# Substitutions in a minibinder against a Neisseria Panacea domain protein

The starting design is a 91-residue helical minibinder that rests its first, second and fourth helices against a Panacea domain-containing protein from Neisseria.

Starting design: MPMTPEELAELKRRMAELTREMRRKALEALDRGEIEAESAGDLADWLFALLYGPDDAENSPSYRRAAAFFELTEEQLELMRRYRRYIRSRR

Target, possibly one domain of the protein: MPSSIYTLADTILDIQSTALSNLQLQKLTYFCYGIALAKEMKLLNVENPFEAWPLGPVNRDLYFSLRQFQDGSIPRDYIHHLSYVYNHNTYTTEERDVIAETLKKIGHLSAFKLVDLSHLPDSPWDITFKNGAGNGDIIPDHLIRNYFSS

Computed backbone of the complex, before any changes:
């Protein structure tokens, strides 16, 4: 079921056995969202949830919630509380399997490697960011869907 | 006072350039063996925290170490403050 960004982040933290930073979590939520969207599975309950920032795709709500932790690991309990407050839904087994398979492939990558993946030529970020002219612009969902479908 | 479209475009451009340079410096230090792969992850997180953290983070020792590593000038620090104000104002 489409849920809040906090439900997605909480699910990622639940599956991932290692500590994650703010930047890692920003990228992992983006990649999970895009891979699922290409499978016609909408993980988030809002349209166009990501913007093109200099270090890759970012969800604004997640950014404002996590910036207090600066460069440190994100406390699971904090995110779990937010997921409960903003959305009581949980993901189905099928949705959770897509998230888990995504994390199996990229969940171990460093923040810089995740940023590199989001910056690939003709990626949704690259098209939107326009070498800086599009800094802060919304990344349209149709770019994300098309990219991860290919 | 609100920024003109021209001032905003310049702010966006300069922030993109600064971020690329800071990222390049971190990756070059990793490649030269001056830091380890685990430390490169920390530098990425430092970069993100520097660019997008709360304003009072500038007072922390961690922030000062990151700013020193990236050799940030006062002009660049002010650019970053202006950018953080911009992204907050777009709610």

Helix 1 lies along target Phe112, Asp116 and Phe129. Helix 2 sets Phe48 and Tyr52 against target Leu23, Trp53, Leu55 and Tyr63, while helix 4 approaches target Arg60, Phe64 and Arg67.

All structures and outcomes here are computed predictions, not laboratory measurements. Each mutant is built from the best binder so far, called the reference, and compared with it.

## Ala37→Ile and Tyr52→Glu

Is this mutant predicted to bind more strongly, more weakly or no differently? More weakly, so the starting design remains the reference.

Tyr52 in helix 2 lies against target Trp53 and Tyr63, whereas loop residue Ala37 has no steady contact. The mutant cannot be placed reliably, but a charged glutamate plausibly suits that aromatic patch poorly.

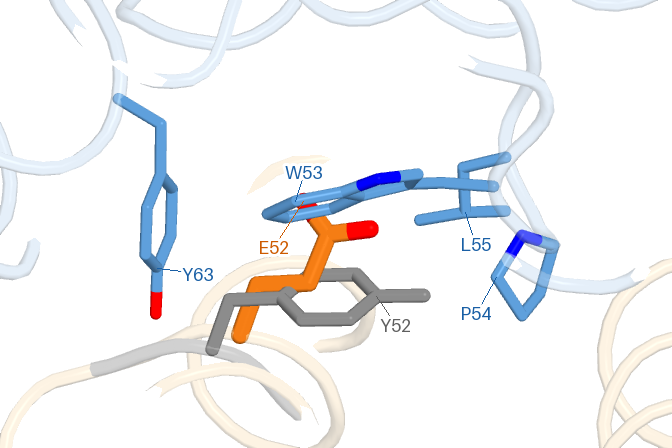
Tyr52→Glu, with the old side chain gray, the new one orange, and target Trp53, Pro54, Leu55 and Tyr63 blue. The close-ups each come from a single predicted structure, whose polar contacts are dashed; only those that persist from model to model count as bonds in the text.

## Arg23→Glu and Ser62→Arg

What is the computed verdict on this pair? Indifferent: binding hardly changes, and neither substitution is kept.

In helix 1, Glu23 gives up arginine's salt bridge to target Asp116 and hydrogen bond to target His119. In helix 3, Arg62 gains a salt bridge to target Asp71, which may offset the loss.

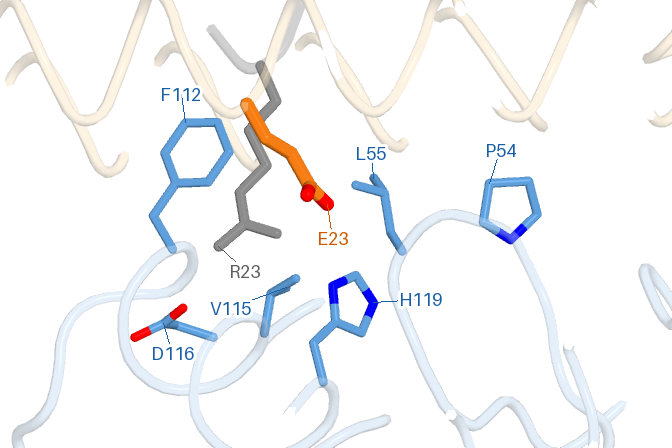
Arg23→Glu beside target Leu55, Phe112, Asp116 and His119.

## Leu27→Phe and Phe48→Val

What affinity change is expected here? A large decrease, so the reference stands.

Leu27 touches target Phe112, and Phe48 covers target Asn22, Leu23 and Leu55. Valine is probably too short to replace that ring, though with no dependable pose, neither substitution can be singled out.

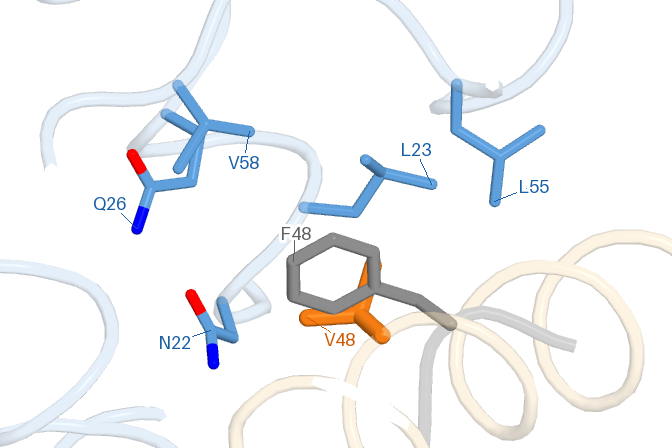
Phe48→Val, laid onto the earlier design's pose, near target Asn22, Leu23 and Leu55.

## Tyr52→Trp and Ile87→Leu

Are these substitutions tolerated without loss of predicted affinity? No, much is lost, and both are dropped.

Tyr52 and helix 4's Ile87 both press on target Trp53. A bulkier ring and a differently branched neighbor might spoil that shared fit, but the mutant's placement is too uncertain to tell.

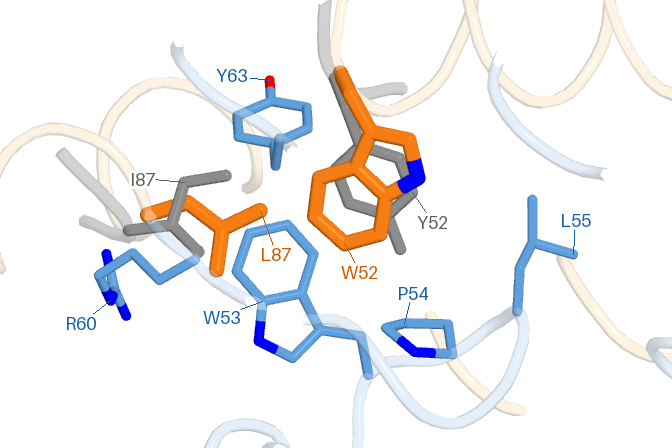
Tyr52→Trp and Ile87→Leu around target Trp53, Arg60 and Tyr63.

## Lys12→Gln and Ala44→Ser

How does this mutant fare against the reference in the prediction? Far worse, and it is set aside.

Lys12 in helix 1 bonds to the backbone of target Asn135 and pairs with target Asp137. Ala44 in helix 2 meets target Ala111 and Phe112. No trustworthy pose emerges, but losing the charge or putting a hydroxyl against nonpolar groups could each hurt.

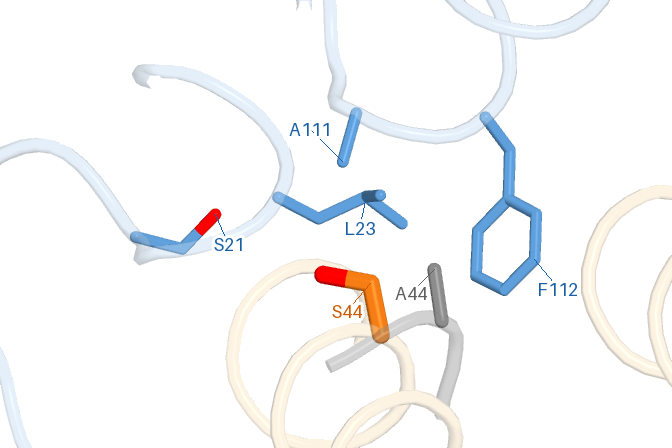
Ala44→Ser near target Ser21, Leu23, Ala111 and Phe112.

## Thr19→Ala and Leu27→Arg

Does this pair make a stronger, weaker or unchanged binder in the model? A stronger one, which becomes the reference.

In helix 1, Arg27 keeps leucine's contact with target Phe112 and adds a salt bridge to target Asp116. That may outweigh the packing on target Pro54 and Leu55 that Ala19 largely surrenders.

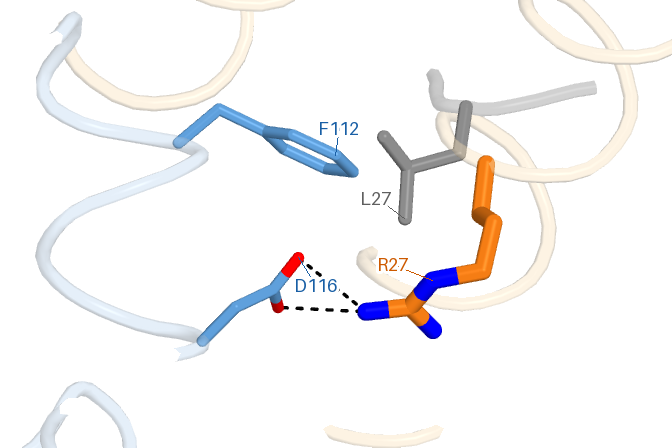
Leu27→Arg with target Phe112 and Asp116.

## Phe48→Tyr and Arg88→Asp

What is the verdict on these two? Favorable: predicted binding strengthens, and both carry forward.

Tyr48 stays on target Asn22 and Leu23, hydrogen-bonds to the former, and trades its other contacts for target Tyr63. In helix 4, Asp88 turns a like-charge encounter with target Arg67 into a salt bridge. Either change could account for the gain.

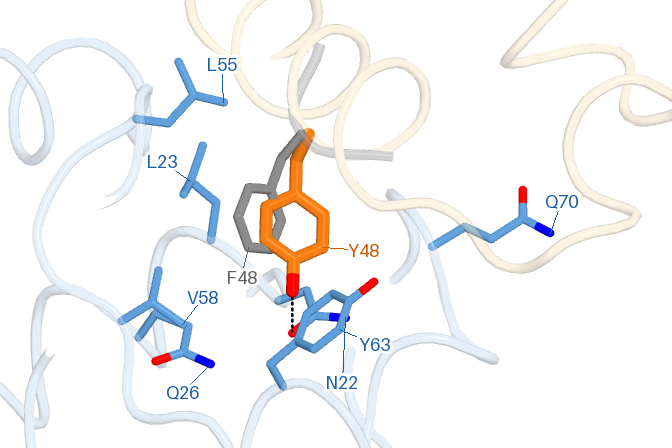
Phe48→Tyr among target Asn22, Leu23, Leu55 and Tyr63.

## Ala44→Gly and Tyr86→Trp

How is affinity expected to change? It increases, making this mutant the reference.

Gly44 only grazes target Ala111 and Phe112, where alanine packs. Trp86 in helix 4 brushes target Asn135 and Gly136, where tyrosine has no steady contact. These faint contacts explain little, although binder Arg23 also gains contacts with target Phe112 and His119, suggesting that the binder settles differently.

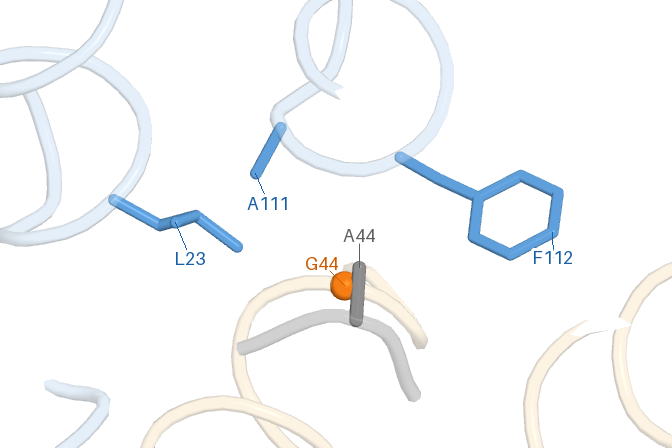
Ala44→Gly beside target Leu23, Ala111 and Phe112.

## Ala57→Val and Ile87→Leu

Can the binder take this pair without losing affinity? Yes, predicted affinity is about unchanged, and the reference stays.

Loop residue 57 loosens its contact with target Gln70. Leu87 keeps target Trp53 but loses target Tyr63 and Phe64, contacts that seem dispensable here.

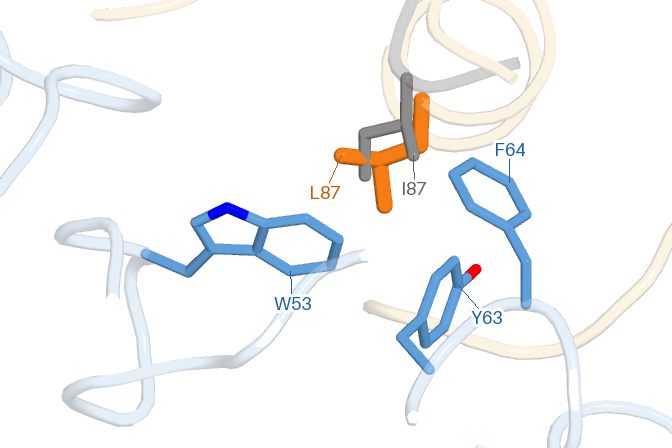
Ile87→Leu with target Trp53, Tyr63 and Phe64.

## Arg23→Tyr and Trp86→Tyr

How does modelled binding compare with the reference? It is far worse, so neither substitution survives.

Tyr23 still lies on target Phe112 and Val115, but loses target His119 and swaps the salt bridge to target Asp116 for a hydrogen bond. Tyr86 loses tryptophan's light contacts. Since the earlier Glu23 mutant holds level without that bridge, ring bulk at 23 or the reversal at 86 may matter more than charge.

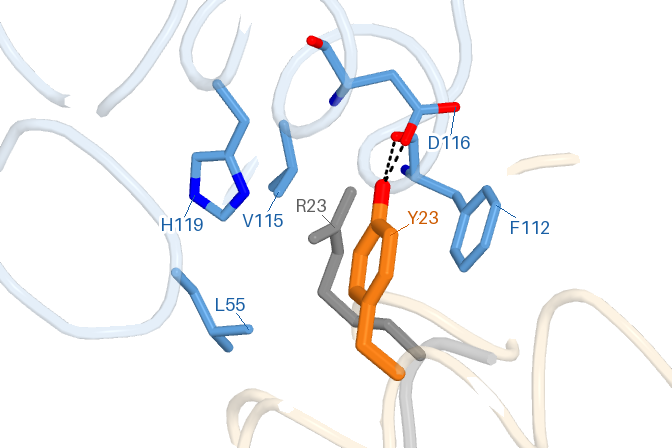
Arg23→Tyr against target Phe112, Val115, Asp116 and His119.

## Ala49→Val and Asp55→Pro

Stronger, weaker or unchanged: where does the prediction put this binder? Stronger, and it takes over as the reference.

In helix 2, position 49 shifts from target Asp71 to target Gln70. Pro55 skims target Arg67, where aspartate makes no steady contact, and binder Pro54 now rests on that arginine too. Proline may help by stiffening the loop, though its effect is not isolated.

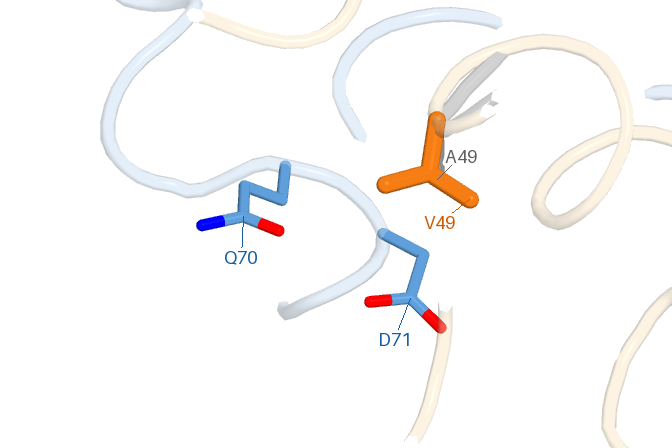
Ala49→Val near target Gln70 and Asp71.

## Asp45→Arg and Tyr48→Leu

What verdict does the model return on this pair? Unfavorable: binding is much weaker, and the reference holds.

In helix 2, Arg45 loses aspartate's hydrogen bond to target Ser21. Leu48 retains target Asn22 and Leu23 but no longer reaches target Tyr63 or Gln70. Like the Val48 mutant, this suggests a need for a ring, although both carry a second substitution.

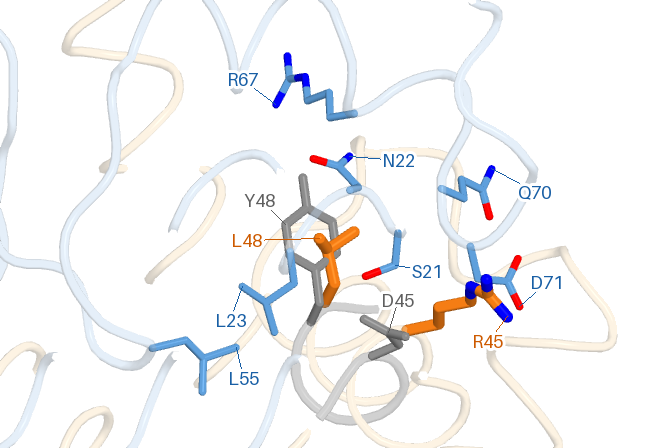
Tyr48→Leu and Asp45→Arg near target Ser21, Asn22, Leu23 and Asp71.

## Tyr52→Met and Ile87→Leu

What shift in affinity is expected? None to speak of, so the reference is retained.

Met52 preserves packing on target Trp53, Leu55 and Tyr63, though it loses tyrosine's hydrogen bond to the target backbone. Leu87 again keeps only target Trp53. Flexible methionine seems an adequate stand-in, which points to tryptophan as the likelier problem in the earlier Trp52 and Leu87 mutant.

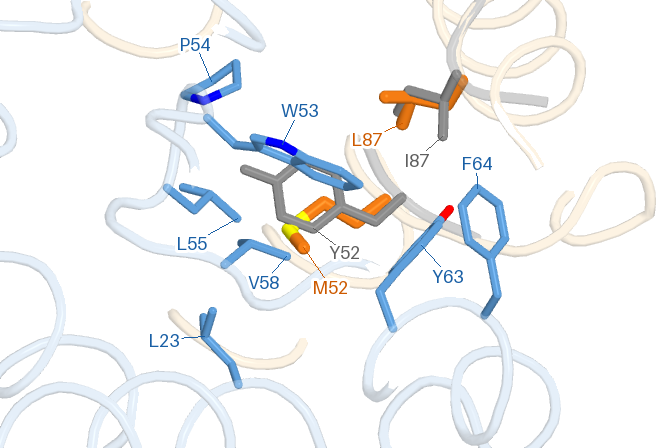
Tyr52→Met and Ile87→Leu around target Trp53, Leu55, Tyr63 and Phe64.

## Arg14→Glu and Leu43→Pro

Is this pair predicted to be tolerated? Yes, with affinity about the same, and it is not adopted.

Position 14 in helix 1 has no steady target contact in either form. Pro43 in helix 2 gains contact with target Phe112, and binder Asp42 gains hydrogen bonds nearby. These additions bring no clear benefit, perhaps because proline strains the helix.

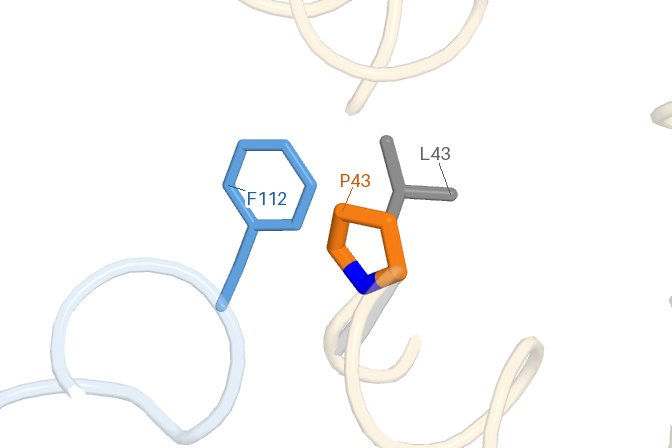
Leu43→Pro beside target Phe112.

## Arg20→Leu and Ala26→Leu

How is this mutant predicted to fare against the target? Far worse than the reference, which stays.

In helix 1, Leu20 loses arginine's faint contact with target Asn131, while Leu26 touches target Phe112 as alanine does. Binder Leu47 loses target Phe112 and binder Trp86 loses target Asn135, so the larger residue at 26 may wedge the surfaces apart, though position 20 could also contribute.

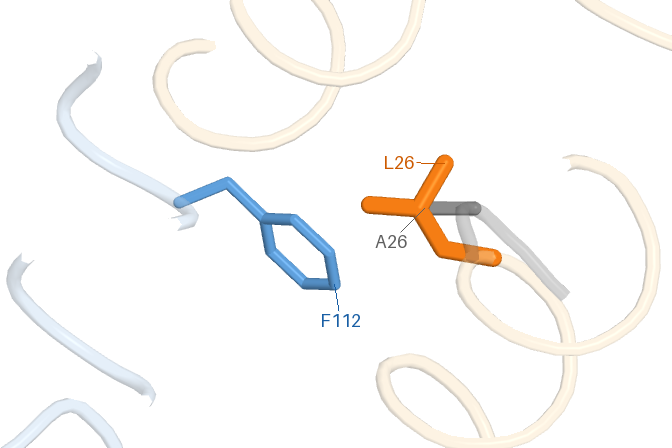
Ala26→Leu against target Phe112.

## The final design and what the target wants

The best design carries Thr19→Ala, Leu27→Arg, Ala44→Gly, Phe48→Tyr, Ala49→Val, Asp55→Pro, Tyr86→Trp and Arg88→Asp. It is predicted to bind far better than the start, with a confidently modelled interface.

Final design: MPMTPEELAELKRRMAELAREMRRKAREALDRGEIEAESAGDLGDWLYVLLYGPPDAENSPSYRRAAAFFELTEEQLELMRRYRRWIDSRR

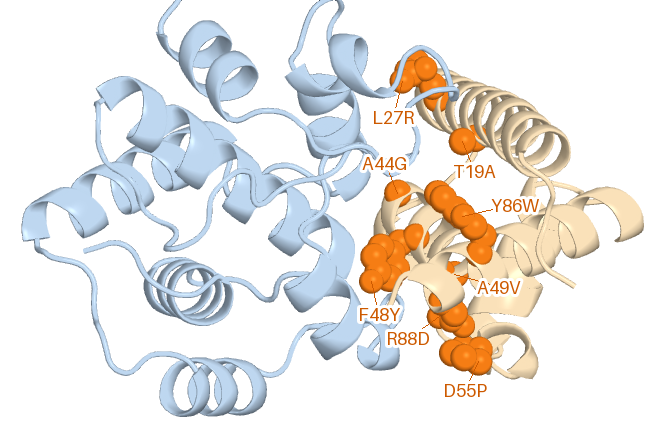
The final complex, with the target pale blue, the binder pale orange, and side chains that differ from the start as orange spheres.

Because substitutions come in pairs, preferences at single positions are inferences. The predictions favor a core on helix 2, with an aromatic ring at 48 against target Asn22, Leu23 and Tyr63, and tyrosine or methionine at 52 against target Trp53 and Leu55. Isoleucine or leucine at 87 also covers target Trp53.

Around that core, they favor complementary partners: arginine at 27, and less strictly at 23, for target Asp116, aspartate at 88 for target Arg67, and aspartate at 45 for target Ser21. Binder Val49, Pro55 and Trp86 each accompany a gain, and small residues at 26 and 44 appear to leave room for target Phe112.

The choices to avoid, on these predictions, are aliphatic replacements at 48, glutamate or tryptophan at 52, arginine at 45, a hydroxyl at 44, and a bulky ring at 23 or a larger side chain at 26.